The target was a cupin domain-containing protein from Candidatus Shapirobacteria.

Target sequence: MKLLHLAQIPAEGVAHQPEIKKQVLIKNGEIPQLTGFSQAVFKPGQACEEHRHPTMYEVYFLLEGEATLFISGREVKAAKNDCVVIEPGEPHRAVNNSRQDFIWIYFGVATD

Starting antibody Fv, numbered sequentially along each chain: VH: EVQLVESGGGLIQPGGSLRLSCAASGFTFSLKSMSWVRQAPGKGLEWVSVISRFGITSYADSVKGRFTISRDNSKNTLYLQMSSLRAEDTAVYYCARGKRMRFAYWGQGTMVTVSS VL: DIQMTQSPFTLSASVGDRVTITCRASQSIDGFLNWYQQKPGKAPKLLIYASSRLQSGVPSRFSGSESGTDFTLTISSLQPEDFATYYCQQSNSETWTFGQGTKVEIK

Folding the sequences together gives this model.
């Protein structure tokens, strides 16, 4: 059993976009197939670059605010309590097009 | 016992085509990602391509558009179709079984030589 | 592509030495970092995955660590069977990349 307190987790930069801050609750490799489990905060105007993972799902759950995602060329807006699943191989990026922070929890699951 | 056995290597002229095969046994092939990794003589390792369990692929920039990775789950076989071959494609080609984005199992390799 | 820069390229050491090999990623890779050992004429062998986790069957003298974009493989007491070439490899991006390799030779 593990109990983790988010308030005690130091913030660090997100891969590819270090100005976007995250707190890693579960590191890659700690749980089989789970490639991480983190909370991240996007300030207005912050965006991450498009990427795709042939061997991983990504799951995002919105805690606060609104995210704009582009998934395989389709615009998707996600707000508080929405869950977005990125299937393996889907190109995706996100941006905060709103005037307030958005906050999400996200994790990856290896396909094998 | 996990086994990966590559075949199909040989001598080919520049511009030619060649298909590599990797016969897999000792595990449930359909549940694993598979990769090709190459090593030119005396040089380091270079990842070539991956195919996921769902058939989703990615390629190194150096081979994109010329190489096609594929799999036949009914035959437990991974393939690499190579075309427009160049001298810099000369290498030992390894088949590797992926697991959680790492390669714990490798074949012994098959040599591809591209020269005039 | 994420570039992986290893140092040193070649290292001379004696049995019993502590050996440290460094790999630097050109950007953050979120701990998606593996270490491999390769002996001449053989396929590579996985040593470390997820930057610091020891692969099953690998001796405990091997360890991995990370600090930002810097990754380290350490052999605490070099054994005769450890003379080989070592590669780091990232799997964070769509394309996966290896470092150039570090050859560990007998002093």
């Amino acid at each position: 059993m593990k109990l983790l307190h988010l308030a005690q987790i130091p913030a660090e930069g997100v891969a590819h976009q270090p100005e976007i801050k995250k707190q890693v609750l579960i590191k890659n490799g700690e749980i089989p197939q789970l490639t991480g489990f983190s909370q991240a905060v996007f300030k207005p105007g912050q965006a991450c670059e498009e990427h795709r993972h042939p061997t991983m799902y990504e799951v995002y759950f919105l805690l606060e605010g609104e995210a704009t995602l582009f998934i395989s060329g389709r615009e998707v807006k996600a707000a508080k309590n929405d869950c977005v699943v990125i299937e393996p191989g889907e190109p995706h990026r996100a941006v905060n097009n709103s005037r307030q922070d958005f906050i999400w929890i996200y994790f990856g699951v290896a396909t094998d | 016992e996990v086994q990966l056995v590559e075949s199909g290597g040989g001598l080919i002229q520049p511009g030619g085509s060649l298909r590599l095969s990797c016969a897999a046994s000792g595990f449930t092939f359909s549940l694993k990602s598979m990769s090709w990794v190459r090593q030119a003589p005396g040089k380091g390792l270079e990842w070539v391509s991956v195919i996921s369990r769902f058939g989703i692929t990615s390629y190194a920039d150096s081979v994109k558009g010329r190489f096609t990775i594929s799999r036949d789950n009914s035959k437990n076989t991974l393939y690499l179709q190579m075309s427009s071959l160049r001298a810099e494609d000369t290498a030992v080609y390894y088949c590797a079984r992926g697991k959680r984005m790492r390669f714990a199992y490798w074949g012994q390799g098959t040599m591809v030589t591209v020269s005039s | 592509d994420i570039q992986m820069t290893q140092s040193p390229f070649t290292l001379s050491a004696s049995v019993g030495d502590r050996v440290t090999i460094t790999c630097r990623a050109s950007q953050s890779i979120d701990g998606f970092l593996n270490w491999y050992q390769q002996k001449p004429g053989k396929a590579p062998k996985l040593l470390i995955y997820a930057s610091s986790r020891l692969q099953s069957g690998v001796p405990s003298r091997f360890s991995g660590s990370e600090s930002g974009t810097d990754f380290t493989l350490t052999i605490s007491s070099l054994q005769p069977e450890d003379f080989a070439t070592y590669y780091c490899q990232q799997s964070n991006s769509e394309t996966w990349t290896f470092g150039q390799g570090t050859k560990v030779e007998i002093k």

All structures and outcomes here came from computational prediction, and none was tested by experiment.

The first design applied heavy p.Ser52Leu / light p.Ser28Asn to the starting antibody, the initial reference. Heavy Ser52 had grazed target Pro54 and Thr55, and light Ser28 had rested against target Ala15. The calculation strongly disfavored the pair. No reliable binding pose emerged, leaving no contacts to show which edit was responsible.

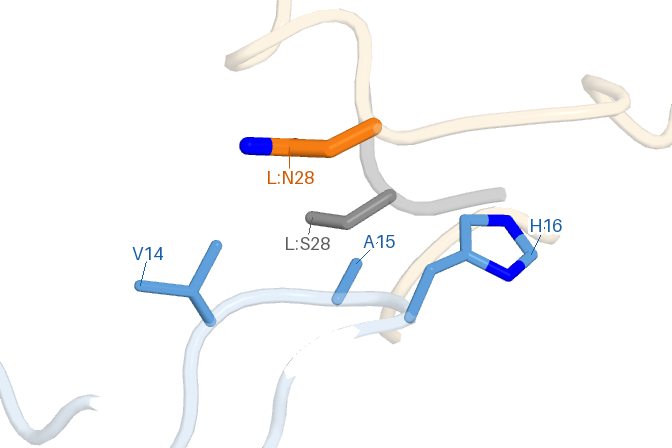
Light p.Ser28Asn beside target Val14, Ala15 and His16, with the old side chain gray, the new one orange and the target's residues blue. The close-ups each come from a single predicted structure, whose polar contacts are dashed; the discussion ignores those that don't recur across predictions.

Next came heavy p.Arg53His / light p.Asp30Gln. Heavy Arg53 had lain against target Thr111 and hydrogen-bonded to its backbone, while light Asp30 had formed a salt bridge with target Lys22. This design was also strongly disfavored. The histidine still touched Thr111 but lacked the hydrogen bond, and the neutral glutamine merely brushed target Asn28. Heavy Ser33 also lost its backbone bond to target Asp112. These losses probably outweighed new bonds from heavy Arg100 to target Gln33 and Asp112.

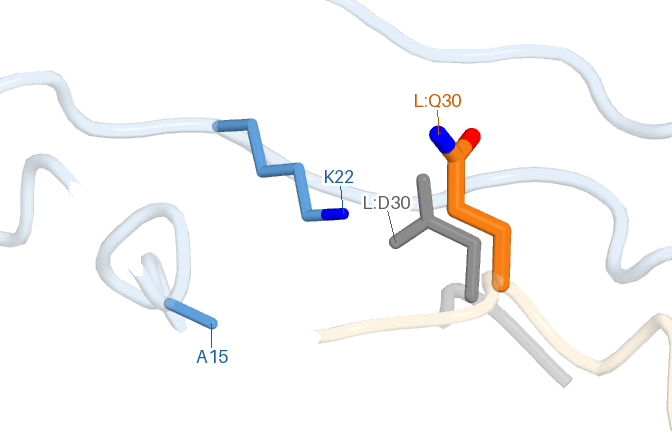
Light p.Asp30Gln with target Ala15 and Lys22.

Heavy p.Leu31Lys / p.Lys32Tyr changed two CDR-H1 residues that had only skimmed target Asp112. The calculation favored the result, and it became the reference. Both new side chains remained marginal to the interface, but heavy Arg100 gained hydrogen bonding with Asp112. The benefit may therefore have been indirect, through the positioning of the neighboring loop, and could not be assigned to either edit alone.

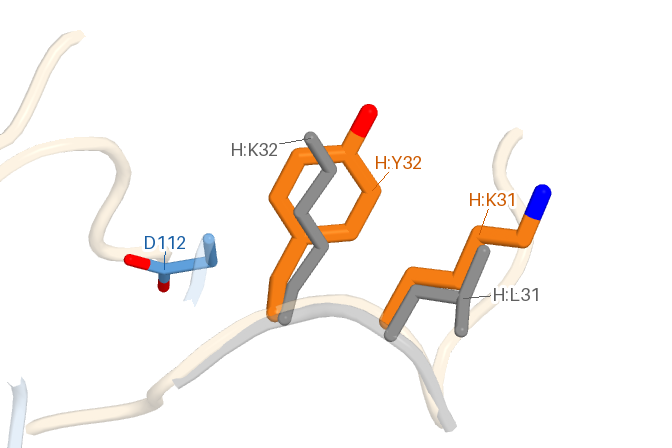
Heavy p.Leu31Lys / p.Lys32Tyr near target Asp112.

Light p.Phe32Tyr added a hydroxyl to a ring that had packed against target Asn28, Thr35 and Met56. The edit was disfavored. Tyrosine kept that packing and hydrogen-bonded to both the backbone and side chain of Thr35, so the contacts did not explain the decline. Possibly the new bonds failed to repay the cost of stripping water from the hydroxyl.

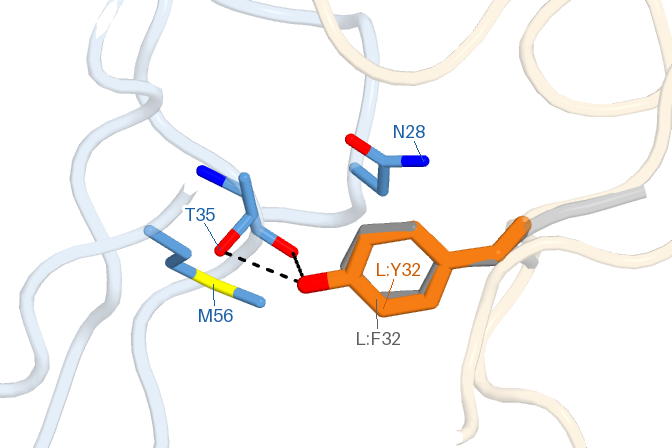
Light p.Phe32Tyr among target Asn28, Thr35 and Met56.

In heavy p.Arg53Glu / light p.Asn92Gly, the arginine bonded to the backbone of target Thr111 was replaced along with an asparagine whose own backbone had bonded to target His53. The calculation disfavored this by a wide margin. Glutamate found hydrogen bonds to the Thr111 side chain and the backbone of target Asp112, but put its negative charge close to that aspartate. Glycine scarcely reached His53. Charge repulsion and the loss of both original bonds were plausible causes.

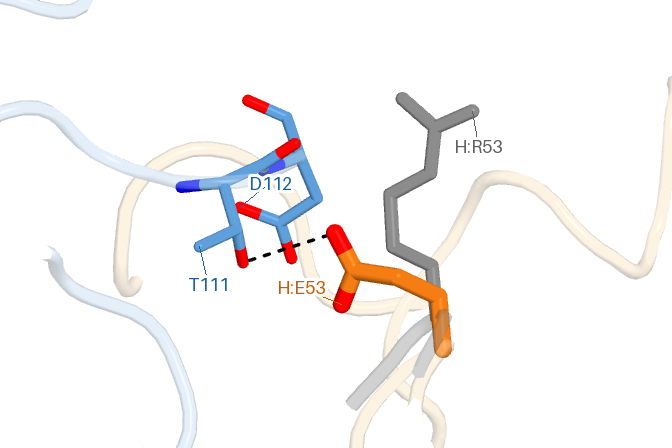
Heavy p.Arg53Glu beside target Thr111 and Asp112.

Light p.Ala50Thr / p.Trp96Asn altered an alanine that had sat against target Asn28 and a tryptophan that had packed on target Thr55. The design was heavily disfavored. Threonine made only glancing contact with Asn28, asparagine held no steady contact with the target, and light Asn92 lost its bond to target His53. The branched threonine may have fitted poorly, or removing the large indole may have left CDR-L3 unsupported.

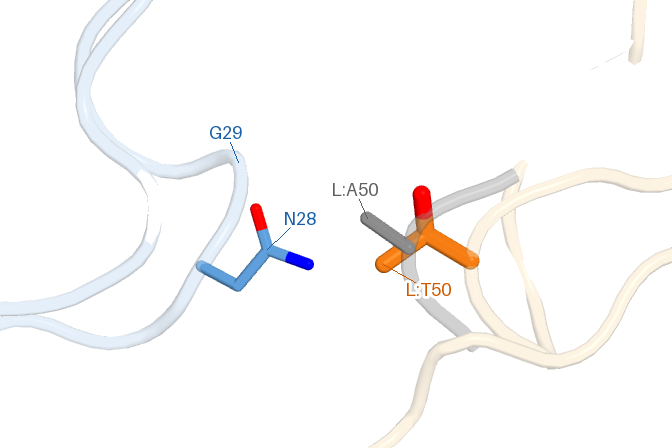
Light p.Ala50Thr near target Asn28 and Gly29.

Light p.Ser28Asn / p.Asn92Thr revisited the serine against target Ala15 and the asparagine bonded through its backbone to target His53. The calculation was essentially indifferent, and the reference stayed. The new asparagine kept the Ala15 contact and added a hydrogen bond to the backbone of target Gly13. Threonine preserved the His53 bond, as a main-chain interaction can survive a side-chain change. Tolerance of light Asn28 here suggested that the bulky heavy Leu52 had been the greater problem in the first design.

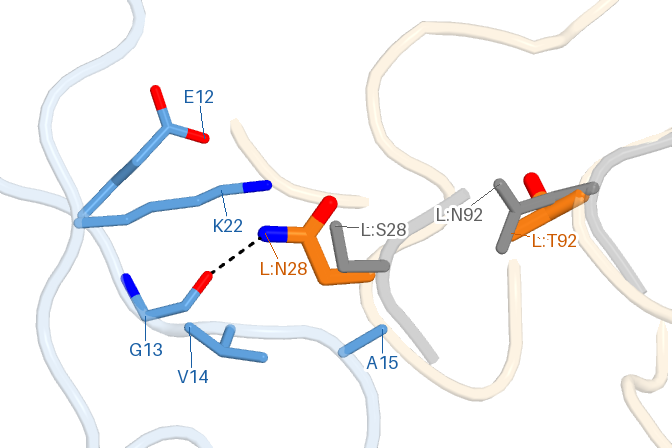
Light p.Ser28Asn / p.Asn92Thr, with target Glu12, Gly13, Val14, Ala15 and Lys22.

Heavy p.Lys99Arg / light p.Phe32Asp exchanged a lysine at the fringe of target Asp112 and the ring lying on target Asn28, Thr35 and Met56. Together they were sharply disfavored. Arginine packed against Asp112, and aspartate touched and hydrogen-bonded to Asn28, but it reached neither Thr35 nor Met56. Trading a broad nonpolar surface for a short, charged group seemed the likelier cause, although the edits were not separated.

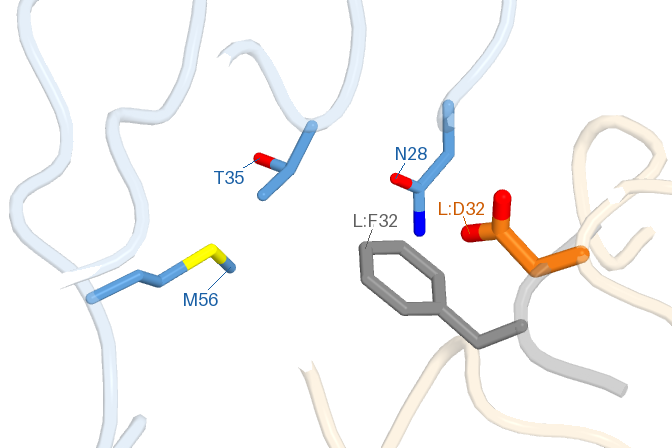
Light p.Phe32Asp with target Asn28, Thr35 and Met56.

The following design carried heavy p.Arg100Leu / light p.Glu94Asp. Heavy Arg100 had stretched across target Pro32, Gln33 and Ala110 and hydrogen-bonded with Asp112, while light Glu94 had formed a salt bridge with target Arg52. The calculation disfavored the combination. Aspartate retained the salt bridge, whereas leucine kept only the Gln33 packing and its own backbone bond to Asp112. Leucine's shorter reach and lack of side-chain hydrogen bonding may have accounted for the setback.

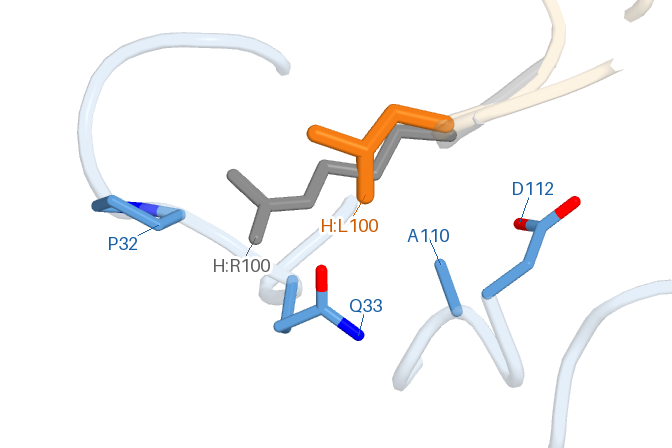
Heavy p.Arg100Leu with target Pro32, Gln33, Ala110 and Asp112.

Heavy p.Phe54Tyr / p.Arg100His changed the same arginine together with a CDR-H2 ring that had rested on target Tyr57 and Thr111. The pair was neither favored nor disfavored, and was not kept. Tyrosine reproduced the ring's contacts. Histidine packed on target Gln33, Leu34, Thr35 and Ala110, and hydrogen-bonded to target Asn28 and the Gln33 backbone while keeping its backbone bond to Asp112. A polar ring could apparently stand in for arginine here.

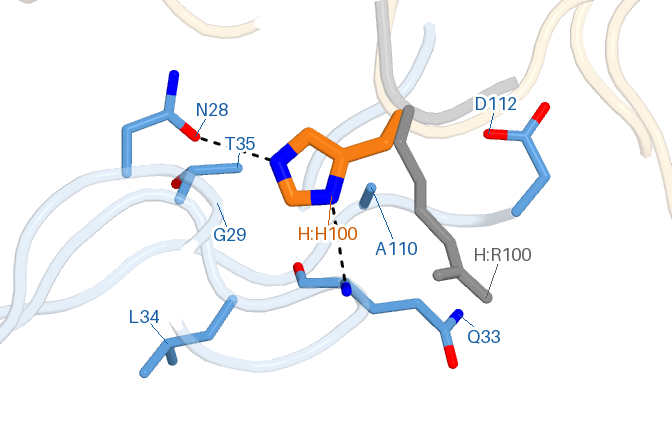
Heavy p.Arg100His among target Asn28, Gln33, Leu34, Thr35, Ala110 and Asp112.

Heavy p.Phe54Tyr then appeared alone, again replacing the ring against target Tyr57 and Thr111. The calculation showed no real preference, so the reference was retained. The packing was unchanged and the hydroxyl found no bonding partner on the target, suggesting that the ring did the work. It also implied that heavy His100 had been roughly neutral in the preceding design.

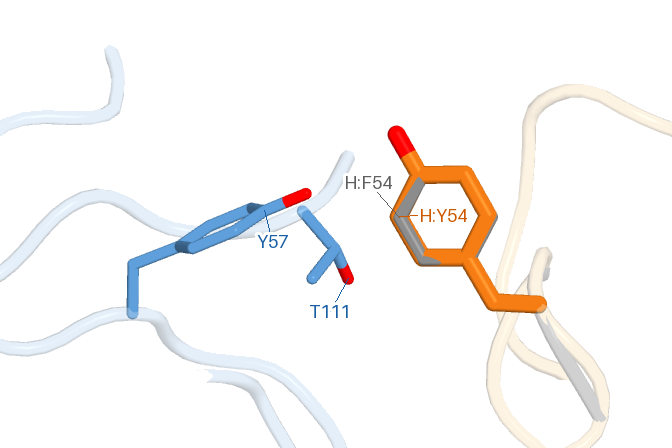
Heavy p.Phe54Tyr against target Tyr57 and Thr111.

Heavy p.Ser58Ile / light p.Phe32Tyr combined an edit at a serine barely reaching target Arg52 and Pro54 with one at the phenylalanine on target Asn28, Thr35 and Met56. This design was disfavored by the calculation. Isoleucine packed against both Arg52 and Pro54, while tyrosine again bonded to Thr35 but now lost Met56. Since the tyrosine had been disfavored alone, it probably contributed here, and the added packing did not rescue it.

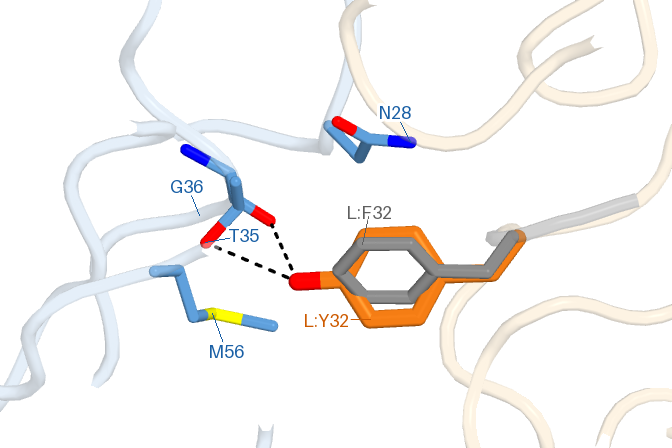
Light p.Phe32Tyr with target Asn28, Thr35, Gly36 and Met56.

Heavy p.Arg53Tyr was a lone edit to the arginine that had packed on target Thr111 and bonded to its backbone. The calculation strongly disfavored it. Tyrosine kept the packing without the bond. Histidine and glutamate had also lost that bond, and all three removed a positive charge near target Asp112. Arginine's long, charged, hydrogen-donating side chain thus appeared to supply something that packing could not.

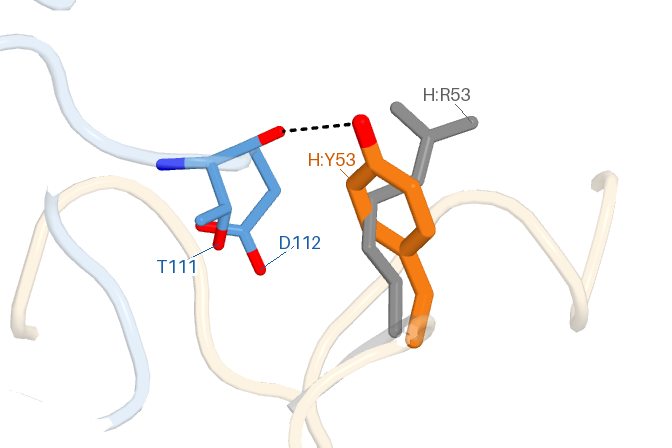
Heavy p.Arg53Tyr beside target Thr111 and Asp112.

Light p.Gly31Ser added a side chain to a CDR-L1 glycine whose backbone had hydrogen-bonded to target Asn28. Favored by the calculation, this design became the reference. Serine kept the same bond, and the only new feature was an unpromising approach of light Asp30 to the like-charged target Glu12. The contacts offered no explanation, though serine may have steadied the loop by restricting its backbone.

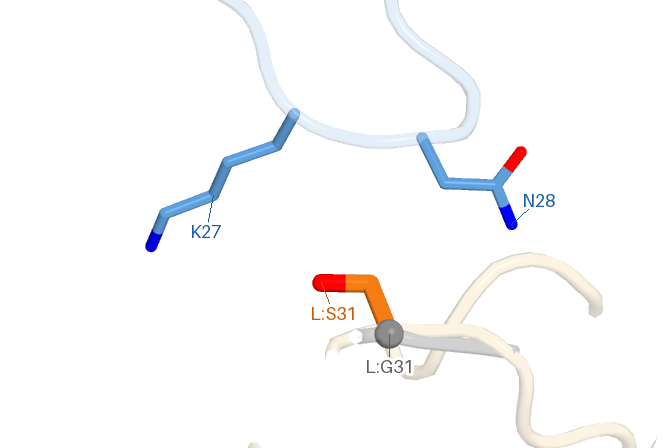
Light p.Gly31Ser near target Lys27 and Asn28.

Heavy p.Lys99Ser / p.Met101Leu changed the residues flanking heavy Arg100. The lysine had hardly touched target Asp112, and the methionine had packed on target Met56 and Ala110. The calculation favored the pair, and both edits were carried forward. Serine packed against target Thr55 and Asp112 and bonded to the Asp112 backbone, while leucine lay on target Gln33 and Ala110. Heavy Arg100 left target Pro32, Gln33 and Ala110 to pack against and hydrogen-bond with target His53. The edits seemed to reseat CDR-H3, although their separate shares were unknown.

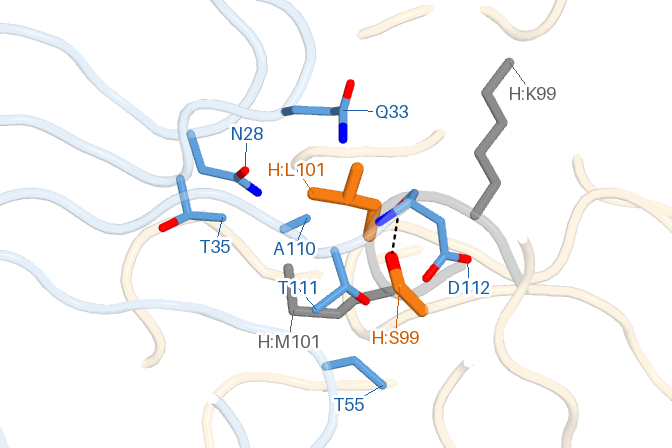
Heavy p.Lys99Ser / p.Met101Leu with target Gln33, Thr55, Ala110, Thr111 and Asp112.

That design was the best overall, strongly favored over the start and with a confidently predicted interface. It carried heavy p.Leu31Lys / p.Lys32Tyr / p.Lys99Ser / p.Met101Leu and light p.Gly31Ser.

Final sequence: VH: EVQLVESGGGLIQPGGSLRLSCAASGFTFSKYSMSWVRQAPGKGLEWVSVISRFGITSYADSVKGRFTISRDNSKNTLYLQMSSLRAEDTAVYYCARGSRLRFAYWGQGTMVTVSS VL: DIQMTQSPFTLSASVGDRVTITCRASQSIDSFLNWYQQKPGKAPKLLIYASSRLQSGVPSRFSGSESGTDFTLTISSLQPEDFATYYCQQSNSETWTFGQGTKVEIK

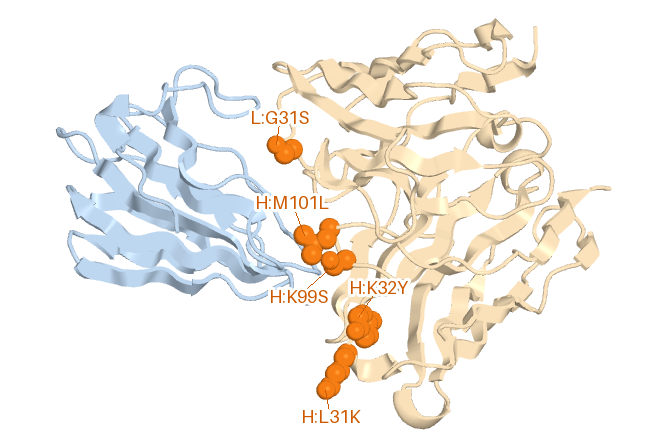
The whole final complex, with the target pale blue, the binder pale orange and the side chains that differ from the start as orange spheres.

Against this target, the predictions favored a polar grip on Thr111 and Asp112, supplied by arginine at heavy 53 and serines at heavy 33 and 99. Beside it, they favored an aromatic ring at heavy 54 against target Tyr57, and leucine at heavy 101, introduced together with heavy Ser99, against target Gln33 and Ala110. Heavy Ile56 and the small heavy Ser52 covered target Pro54. Heavy 100 appeared to suit a large side chain able to hydrogen-bond.

On the light chain, the predictions favored plain phenylalanine at 32 over target Asn28 and Thr35, and serine rather than glycine at 31. The best design also kept acids at light 30 and 94, facing target Lys22 and Arg52, and light Trp96, although none of these was tested alone.

The clearest changes to avoid were replacing heavy Arg53 and adding a hydroxyl to light Phe32. Paired edits also cautioned against a charge at light 32, bulk at heavy 52 and leucine at heavy 100. Extra hydrogen bonds did not by themselves improve a design, and the predicted gains came from edits beside the main anchors, with heavy Arg53 and light Phe32 left in place.